Designing a minibinder against dTDP-4-dehydrorhamnose 3,5-epimerase

The target is a bacterial enzyme of rhamnose biosynthesis, with this sequence: MKIENTPLEGAFVLIPRIYSDERGFLMESYRKDVLKRELGIDLEFVQDIHSRSVKNTLRGLHFQWDPLMGKLMRVTVGSAFLMAVDIRKDSPTLGRWFGLEASAENHKQVWAPAGFARGFCALTEVAEVQYKCTGIYNPACESGLRWDDPEIGIQWPVAEPLLSDKDSNAQTLAQWLARPESDYFKL

The starting design is a helical minibinder of 69 residues: GLGDTSDETIKKMLSEISKAKSQSERFEIAKKLAEKYGRAAYVAYYVWVQYAPEHRVKIAKRLLKRVAQ

Predicted structure:
């Protein structure tokens, strides 16, 4: 497994080794020992989520503060733009973002620990995104940020995304940072 | 207070945080520790939750250098 840094400390791009022959390929999509050795992560992944989205669907930006939740994201069908925003109060990269195209063909994965808001948009007619989560979903302690927050300035590869009502009405980063719950991600 | 990054102090805070039974209780312990140790207590909470025990002190010191200036 190859591990690449991102501009956002603590977030990484993971690229599994692919073993190919004329029948197809095999990869180790998750290795606990590799994450522990290379990234210092020894968290239990306690919930897996699978989504299927039509082209231009945008989901995010989402995070959870109790329990804290990291996500290991990958694309199993089609292609999606995967991204994360650093929302850790007092972080030198607070409000900065990183994104990349991940696909069933390039096998790229994104690790975003707790303290990041995460999202994606579907680039192909169908995209399926899987994430492994380090915390079980708790609707009382999850929230989001608007996809088009001008202070974050995410360069989405989609002009008119399909959004849920919740995502289209999400708060700004400034509004989140004014809430006492934002201290769960304080450095 | 703020910027105290000795290994002993970080280990002490991690030990106190580990005694709680839930993440919200751990955060409340961190808030109390912050009255004495400042932001170092919040960093200790963050690394306790995110990282393996053998990495926590090193990562906490790295994060504190960036925050404390």
């Amino acid at each position: 497994m190859k591990i690449e840094n991102t501009p956002l400390e603590g977030a990484f791009v993971l690229i599994p080794r692919i073993y190919s022959d004329e029948r197809g390929f095999l990869m180790e999509s998750y290795r606990k020992d590799v994450l522990k050795r290379e990234l210092g992560i020894d968290l239990e992944f306690v919930q897996d989520i699978h989504s299927r989205s039509v082209k231009n669907t945008l989901r995010g930006l989402h995070f959870q503060w109790d329990p804290l939740m990291g996500k290991l994201m990958r694309v199993t069908v089609g292609s999606a733009f995967l991204m994360a925003v650093d929302i850790r109060k007092d972080s030198p990269t607070l409000g900065r973002w990183f994104g990349l195209e991940a696909s069933a063909e390039n096998h790229k994965q994104v690790w975003a620990p707790a303290g990041f808001a995460r999202g994606f948009c579907a680039l192909t007619e169908v995209a399926e995104v899987q994430y492994k989560c380090t915390g079980i979903y708790n609707p009382a302690c999850e929230s989001g940020l608007r996809w088009d927050d001008p202070e974050i300035g995410i360069q989405w590869p989609v002009a008119e995304p399909l959004l849920s009502d919740k995502d289209s009405n999400a708060q700004t980063l400034a509004q989140w940072l004014a809430r006492p719950e934002s201290d769960y991600f304080k450095l | 207070g703020l910027g105290d990054t000795s290994d002993e102090t970080i280990k002490k805070m991690l030990s106190e945080i580990s005694k709680a039974k839930s993440q919200s209780e751990r955060f409340e312990i961190a808030k109390k520790l912050a009255e004495k140790y400042g932001r170092a207590a919040y960093v200790a909470y963050y690394v306790w939750v995110q990282y393996a025990p053998e990495h926590r002190v090193k990562i906490a010191k790295r994060l504190l250098k960036r925050v404390a200036q």

Binder helix 2 lies against target P67, L68, D183 and Y184. Helix 3 meets target L68, R88, A114, K186 and L187, the following loop rests at target G40 and D42, and helix 4 reaches target E9, K36 and P92. All structures and binding effects here come from computation, with no experimental measurement. Each trial modifies the incumbent, the best design so far, and is compared with it.

What does Y42F+Y51W do? Binder Y42 in helix 3 packs on target K186, while loop residue Y51 grazes target G10, L39 and G40. Predicted affinity is much lower, and no reliable bound arrangement emerges. A lost hydroxyl or a bulkier ring could be responsible.

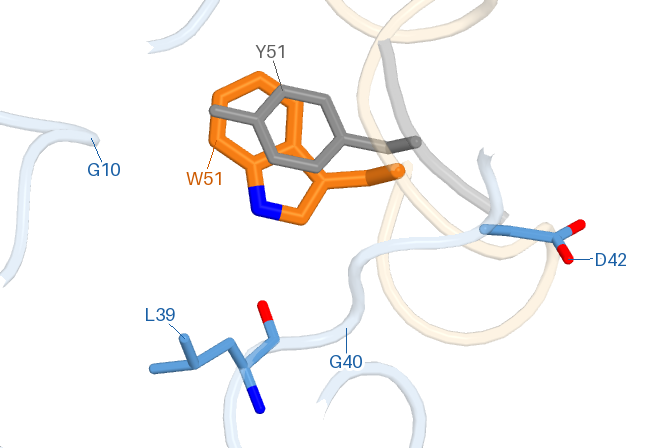
Y51W beside target G10, L39, G40 and D42, with the old side chain gray, the new one orange and target residues blue. The close-ups each come from a single predicted structure, whose polar contacts are dashed; a bond that most other predictions lack is treated as absent in the text.

How does Q23L+R62I fare? Q23 in helix 2 packs on target P67 and L68 and hydrogen-bonds to the L68 backbone; R62 in helix 4 forms a salt bridge with target E9. The modelled interaction gets far weaker, leaving the binder's placement uncertain. Neither hydrocarbon side chain can make those polar bonds, a plausible cause.

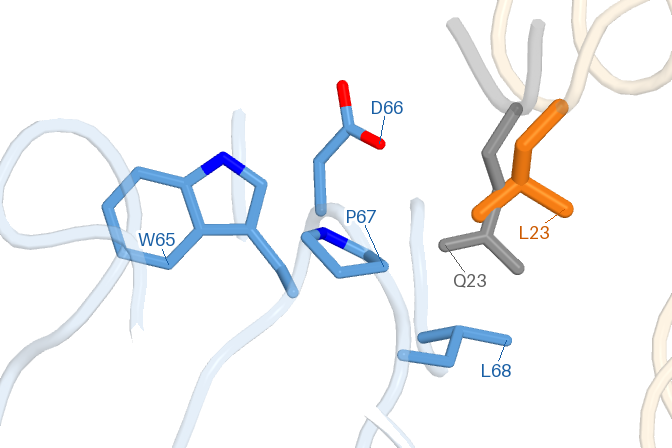
Q23L near target W65, D66, P67 and L68.

What follows from E54M+H55N+R66H, all in helix 4? E54 pairs with target K36, H55 rests on target G40, and R66 packs on target P92 and E9, forming a salt bridge with the latter. The variant is predicted to bind more weakly. M54 only brushes K36, N55 stays on G40, and H66 keeps just P92. The lost charge pairs probably outweigh a new hydrogen bond from binder Q23 to the target W65 backbone.

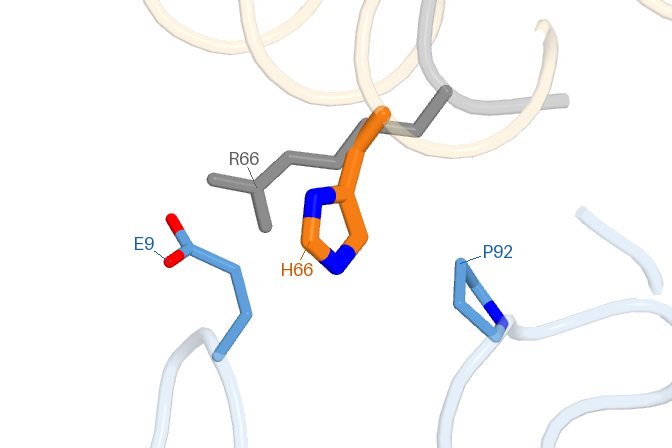
R66H with target E9 and P92.

Does A52S matter? This loop alanine packs on target D42 and shares a backbone hydrogen bond with target G40. Predicted affinity is essentially unchanged. Serine keeps both contacts and adds a bond to the G40 backbone, which may merely replace a bond to water. The starting design remains the incumbent.

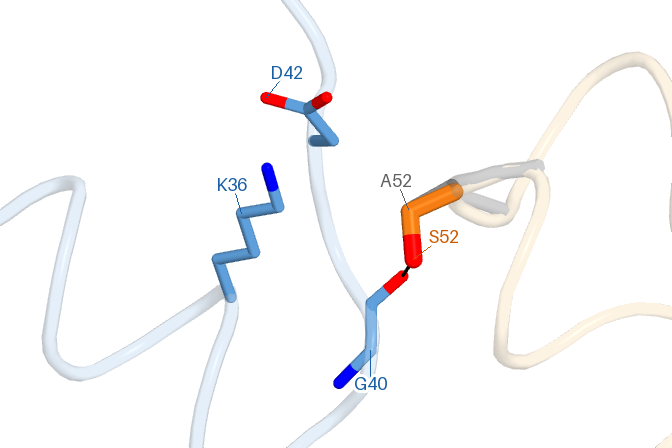
A52S among target K36, G40 and D42.

What happens with Q23R, replacing the glutamine that lies on target P67 and L68? The modelled interaction stays about as strong, and the substitution is not kept. Arginine still touches P67 and forms a salt bridge with target D66, but both it and binder Y45 lose L68. Gain and loss seem to cancel.

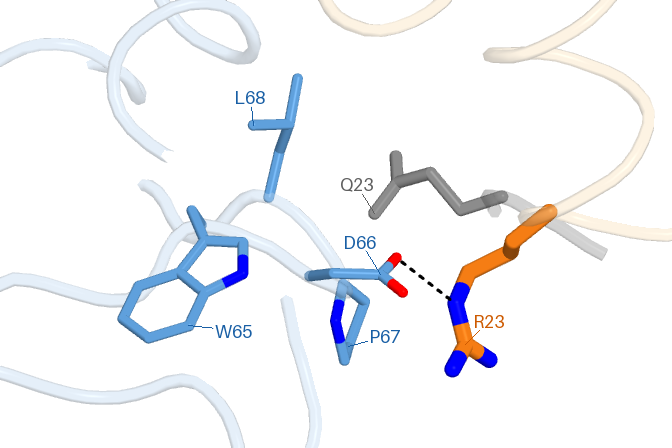
Q23R beside target W65, D66, P67 and L68.

How does F27L affect helix 2, where the phenylalanine packs on target D183 and Y184? The modelled interface improves, and this becomes the incumbent. Leucine keeps both partners. Binder K31 gains a salt bridge with D183, Q23 reaches Y184, and R39 bonds to the target D90 backbone, although some contacts with target L68 and L187 go. The smaller side chain may let the helix settle differently.

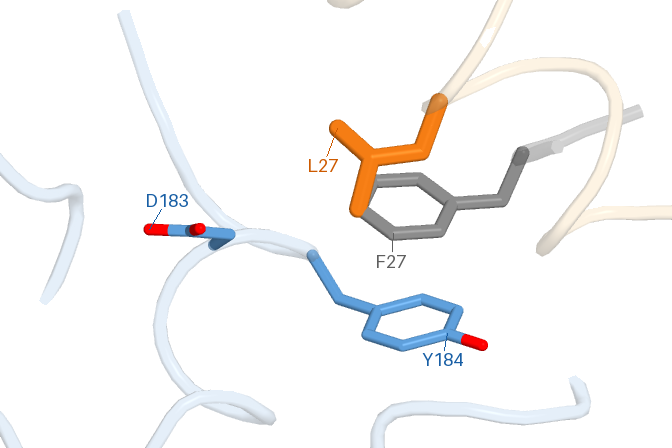
F27L against target D183 and Y184.

What about Y46N+R66K? Y46 in helix 3 packs on target R88 and L187 and hydrogen-bonds to R88 and the target A114 backbone; R66 pairs with target E9. Predicted affinity holds roughly level, so the incumbent stays. N46 touches L187 and bonds to the target K186 backbone, and K66 preserves the E9 salt bridge, while binder E54 loses target K36. Asparagine's new bond may partly compensate for the missing ring.

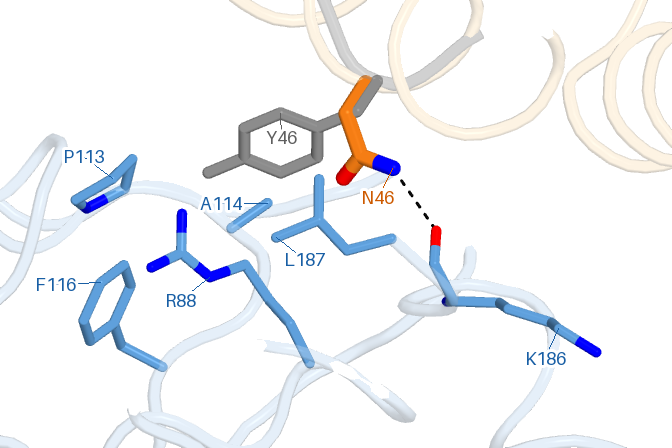
Y46N amid target R88, P113, A114, F116, K186 and L187.

What does Q23R do alongside L27, with the glutamine now packing on target L68 and Y184? This variant is predicted to bind much more weakly. Arginine turns to target D66 and P67, again making a salt bridge, while binder Y45 loses its hydrogen bond to the Y184 backbone and Y46 its bond to target R88. In this setting the swap apparently disturbs helix 3.

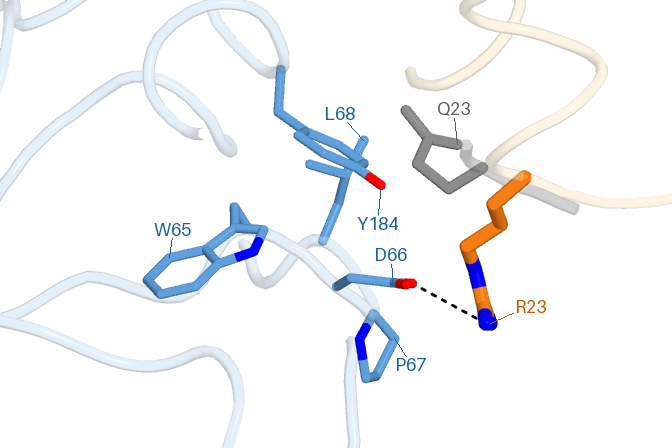
Q23R with target W65, D66, P67, L68 and Y184.

What comes of E28K+V49K+V57L? V49 in helix 3 packs on target L68, whereas E28 in helix 2 and V57 in helix 4 have no lasting target contact. Predicted affinity is higher, and all three are carried forward. K49 still lies on L68, presumably through its hydrocarbon stem, and K28 and L57 remain off the interface. Binder Q50 gains packing on target A114, and R62 on target E9. The benefit may be indirect and cannot be assigned to one substitution.

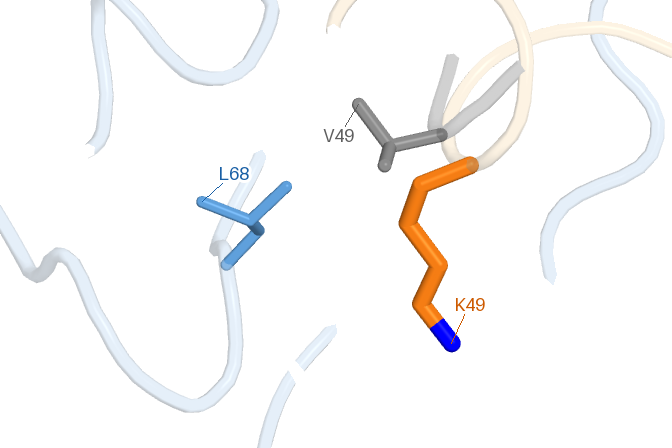
V49K next to target L68.

How does Q23R behave in this incumbent, where the glutamine still touches target L68 and Y184? The modelled interface deteriorates sharply. Arginine packs on target D66 and Y184 without a salt bridge, and binder Y45 again loses its bond to the Y184 backbone. That recurring loss may explain why arginine is costly in the L27 designs yet neutral in the starting one, which lacks the bond.

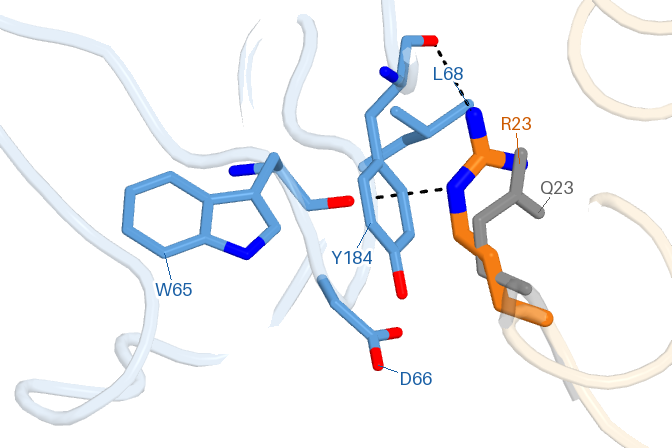
Q23R near target W65, D66, L68 and Y184.

What is the effect of Q23N+Y42F+Y46L? Q23 rests on target L68 and Y184, Y42 on target K186 and L187, and Y46 links target R88, A114 and L187. Predicted affinity is far lower, with no dependable docking geometry. Shortening the glutamine and removing both hydroxyls may strip away too much at once; individual effects cannot be separated.

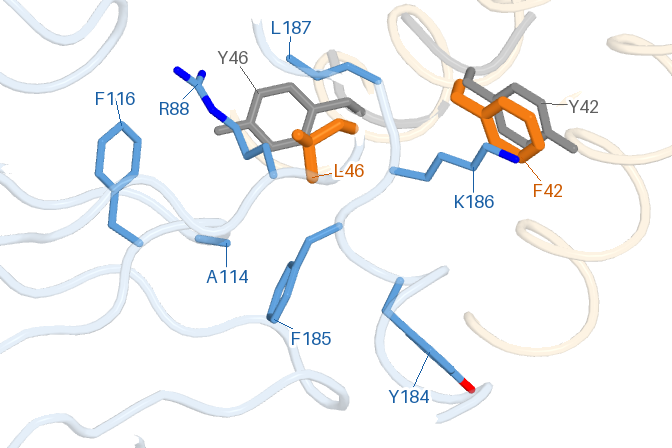
Y46L and Y42F with target R88, A114, F116, Y184, F185, K186 and L187.

How do the conservative swaps L27I+Y51F turn out? L27 packs on target D183 and Y184, and Y51 on target G40. The modelled interaction gets much weaker. I27 scarcely reaches D183 and leaves Y184, F51 stays on G40, and binder Q50 loses target A114. Isoleucine branches closer to the backbone and may fit poorly, though the missing tyrosine hydroxyl could also matter.

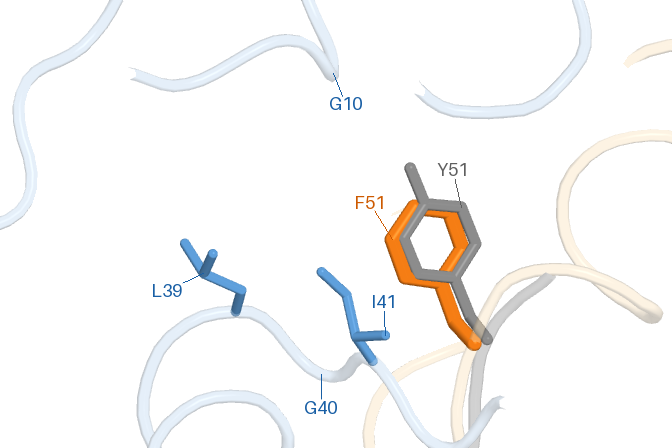
Y51F beside target G10, L39, G40 and I41.

What does S24L+K31E+E54L bring? S24 in helix 2 skims target Y184, while K31 and E54 form salt bridges with target D183 and K36, respectively. The design is predicted to bind far more weakly. L24 adds no real packing, L54 loses contact, and E31 puts negative charge beside D183. Repulsion and the broken charge pairs are likely causes, and binder L27 also slips off Y184.

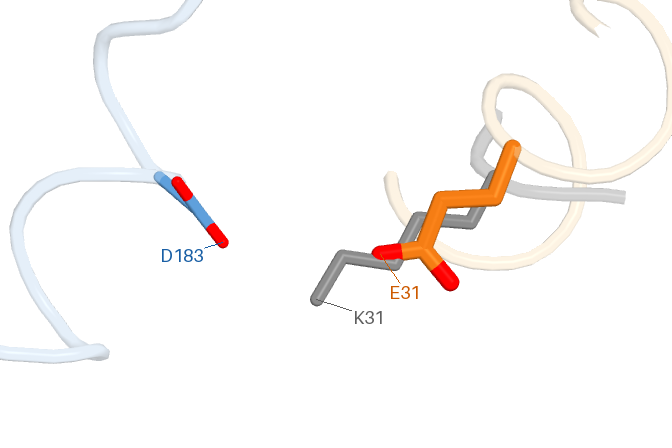
K31E facing target D183.

Does V67L change anything at the end of helix 4, where the valine packs on target L187? Predicted affinity is about the same, and valine stays. Leucine touches target P92 instead, apparently trading one hydrophobic contact for a comparable one.

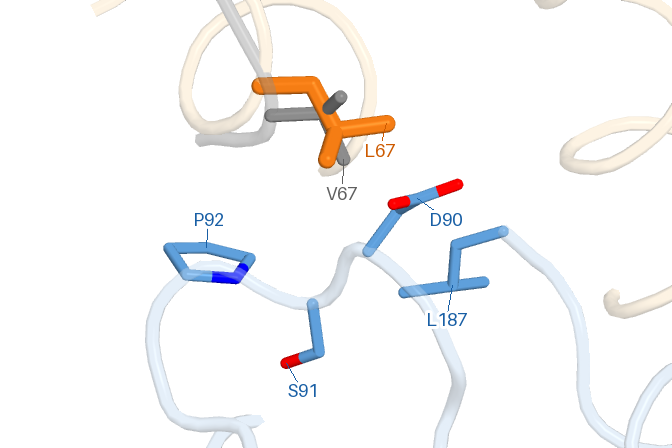
V67L near target D90, S91, P92 and L187.

Where does K31Q+Y51K+E54R lead? K31 pairs with target D183, Y51 packs on target G40, and E54 pairs with target K36. The modelled interface deteriorates greatly, and no convincing complex forms. Glutamine gives up a charge pair, and the new positive side chains may be repelled by K36.

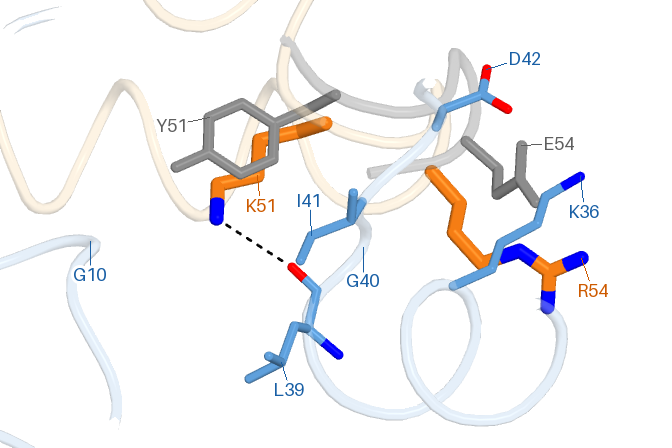
Y51K and E54R among target G10, K36, L39, G40, I41 and D42.

What happens when K31Y+R66W replaces the residues forming salt bridges with target D183 and E9, respectively? The variant is predicted to bind more tightly and becomes the incumbent. Y31 packs on D183 and hydrogen-bonds to it, while W66 spreads across target E9, R88, P92, T93 and L187. Binder R39 gains packing on L187 and V67 on P92, though Q50 loses its bond to target A114. Broad aromatic packing plausibly outweighs the lost charge pairs, but neither substitution is tested alone.

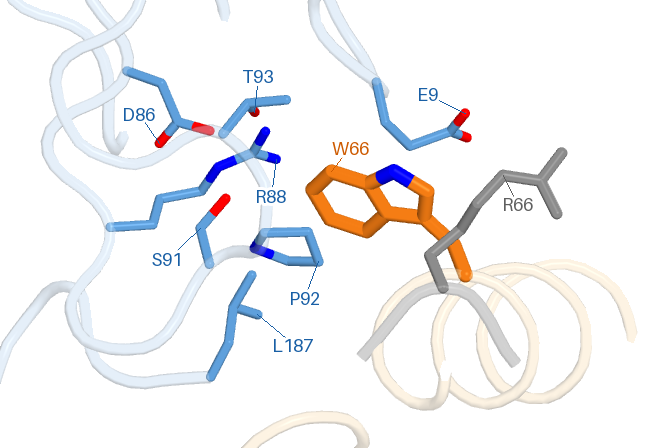
R66W against target E9, D86, R88, S91, P92, T93 and L187.

How does R39A+E54K+L63N compare? R39 in helix 3 hydrogen-bonds to the backbones of target D90 and L187, E54 pairs with target K36, and L63 in helix 4 packs on target E9. The modelled interaction gets far weaker, and the bound position cannot be trusted. Alanine cannot make arginine's bonds, K54 would confront a like charge, and asparagine is less suited to packing; any could contribute.

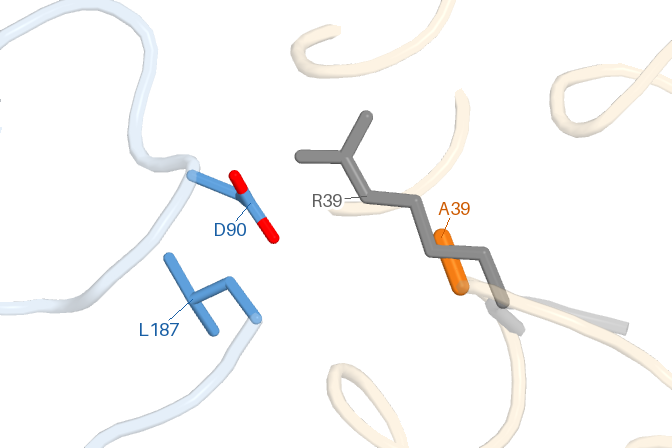
R39A near target D90 and L187, with the variant laid onto the incumbent's pose.

What results from Y31K+Y46G? Y31 bonds to target D183, and Y46 engages target R88, A114 and L187. Predicted affinity is much lower. K31 restores the D183 salt bridge, but G46 makes no lasting contact and binder R39 stops packing on L187. Glycine is the likelier culprit, since lysine serves in earlier incumbents. Unlike asparagine, it offers no side chain for replacement contacts, and it tends to destabilize helices.

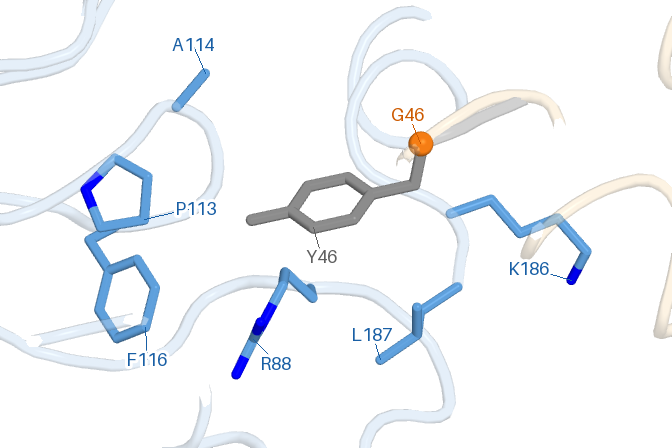
Y46G amid target R88, P113, A114, F116, K186 and L187.

The best design carries F27L+E28K+K31Y+V49K+V57L+R66W. It has a confidently modelled interface and is predicted to bind far more tightly than the start: GLGDTSDETIKKMLSEISKAKSQSERLKIAYKLAEKYGRAAYVAYYVWKQYAPEHRLKIAKRLLKWVAQ

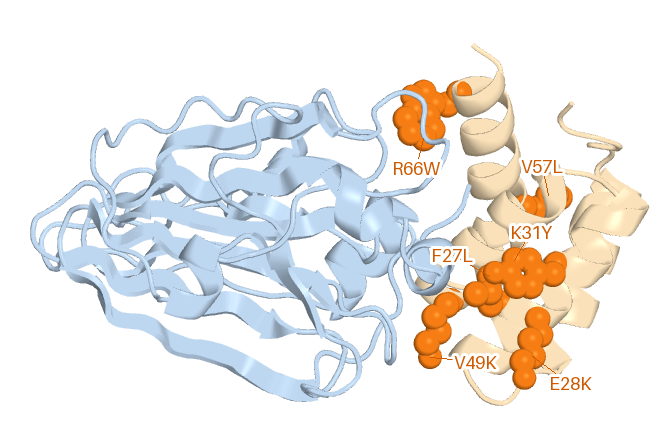
The final complex, with the target pale blue, the binder pale orange and side chains that differ from the start as orange spheres.

The predictions favor a binder that covers the target's C-terminal residues and neighboring loops with a mix of packing and hydrogen bonds. At target D183 and Y184, they favor leucine at binder position 27, the only gain traced to a single substitution, and a hydrogen-bond donor such as tyrosine or lysine at 31. Glutamine suits position 23, at target L68 and Y184. Around target R88, P92 and L187, the best design uses tryptophan at 66, arginine at 39 and tyrosines at 42 and 46, although asparagine at 46 is tolerated alongside K66. Binder Y51 and a small residue at 52 fit by target G40, while E54 and R62 complement target K36 and E9.

The predictions argue against arginine at 23 once L27 is present. They also caution against negative charge facing target D183, positive charge facing target K36, glycine at 46, and replacing binder Y42, Y51 or E54, though this evidence comes only from combined substitutions.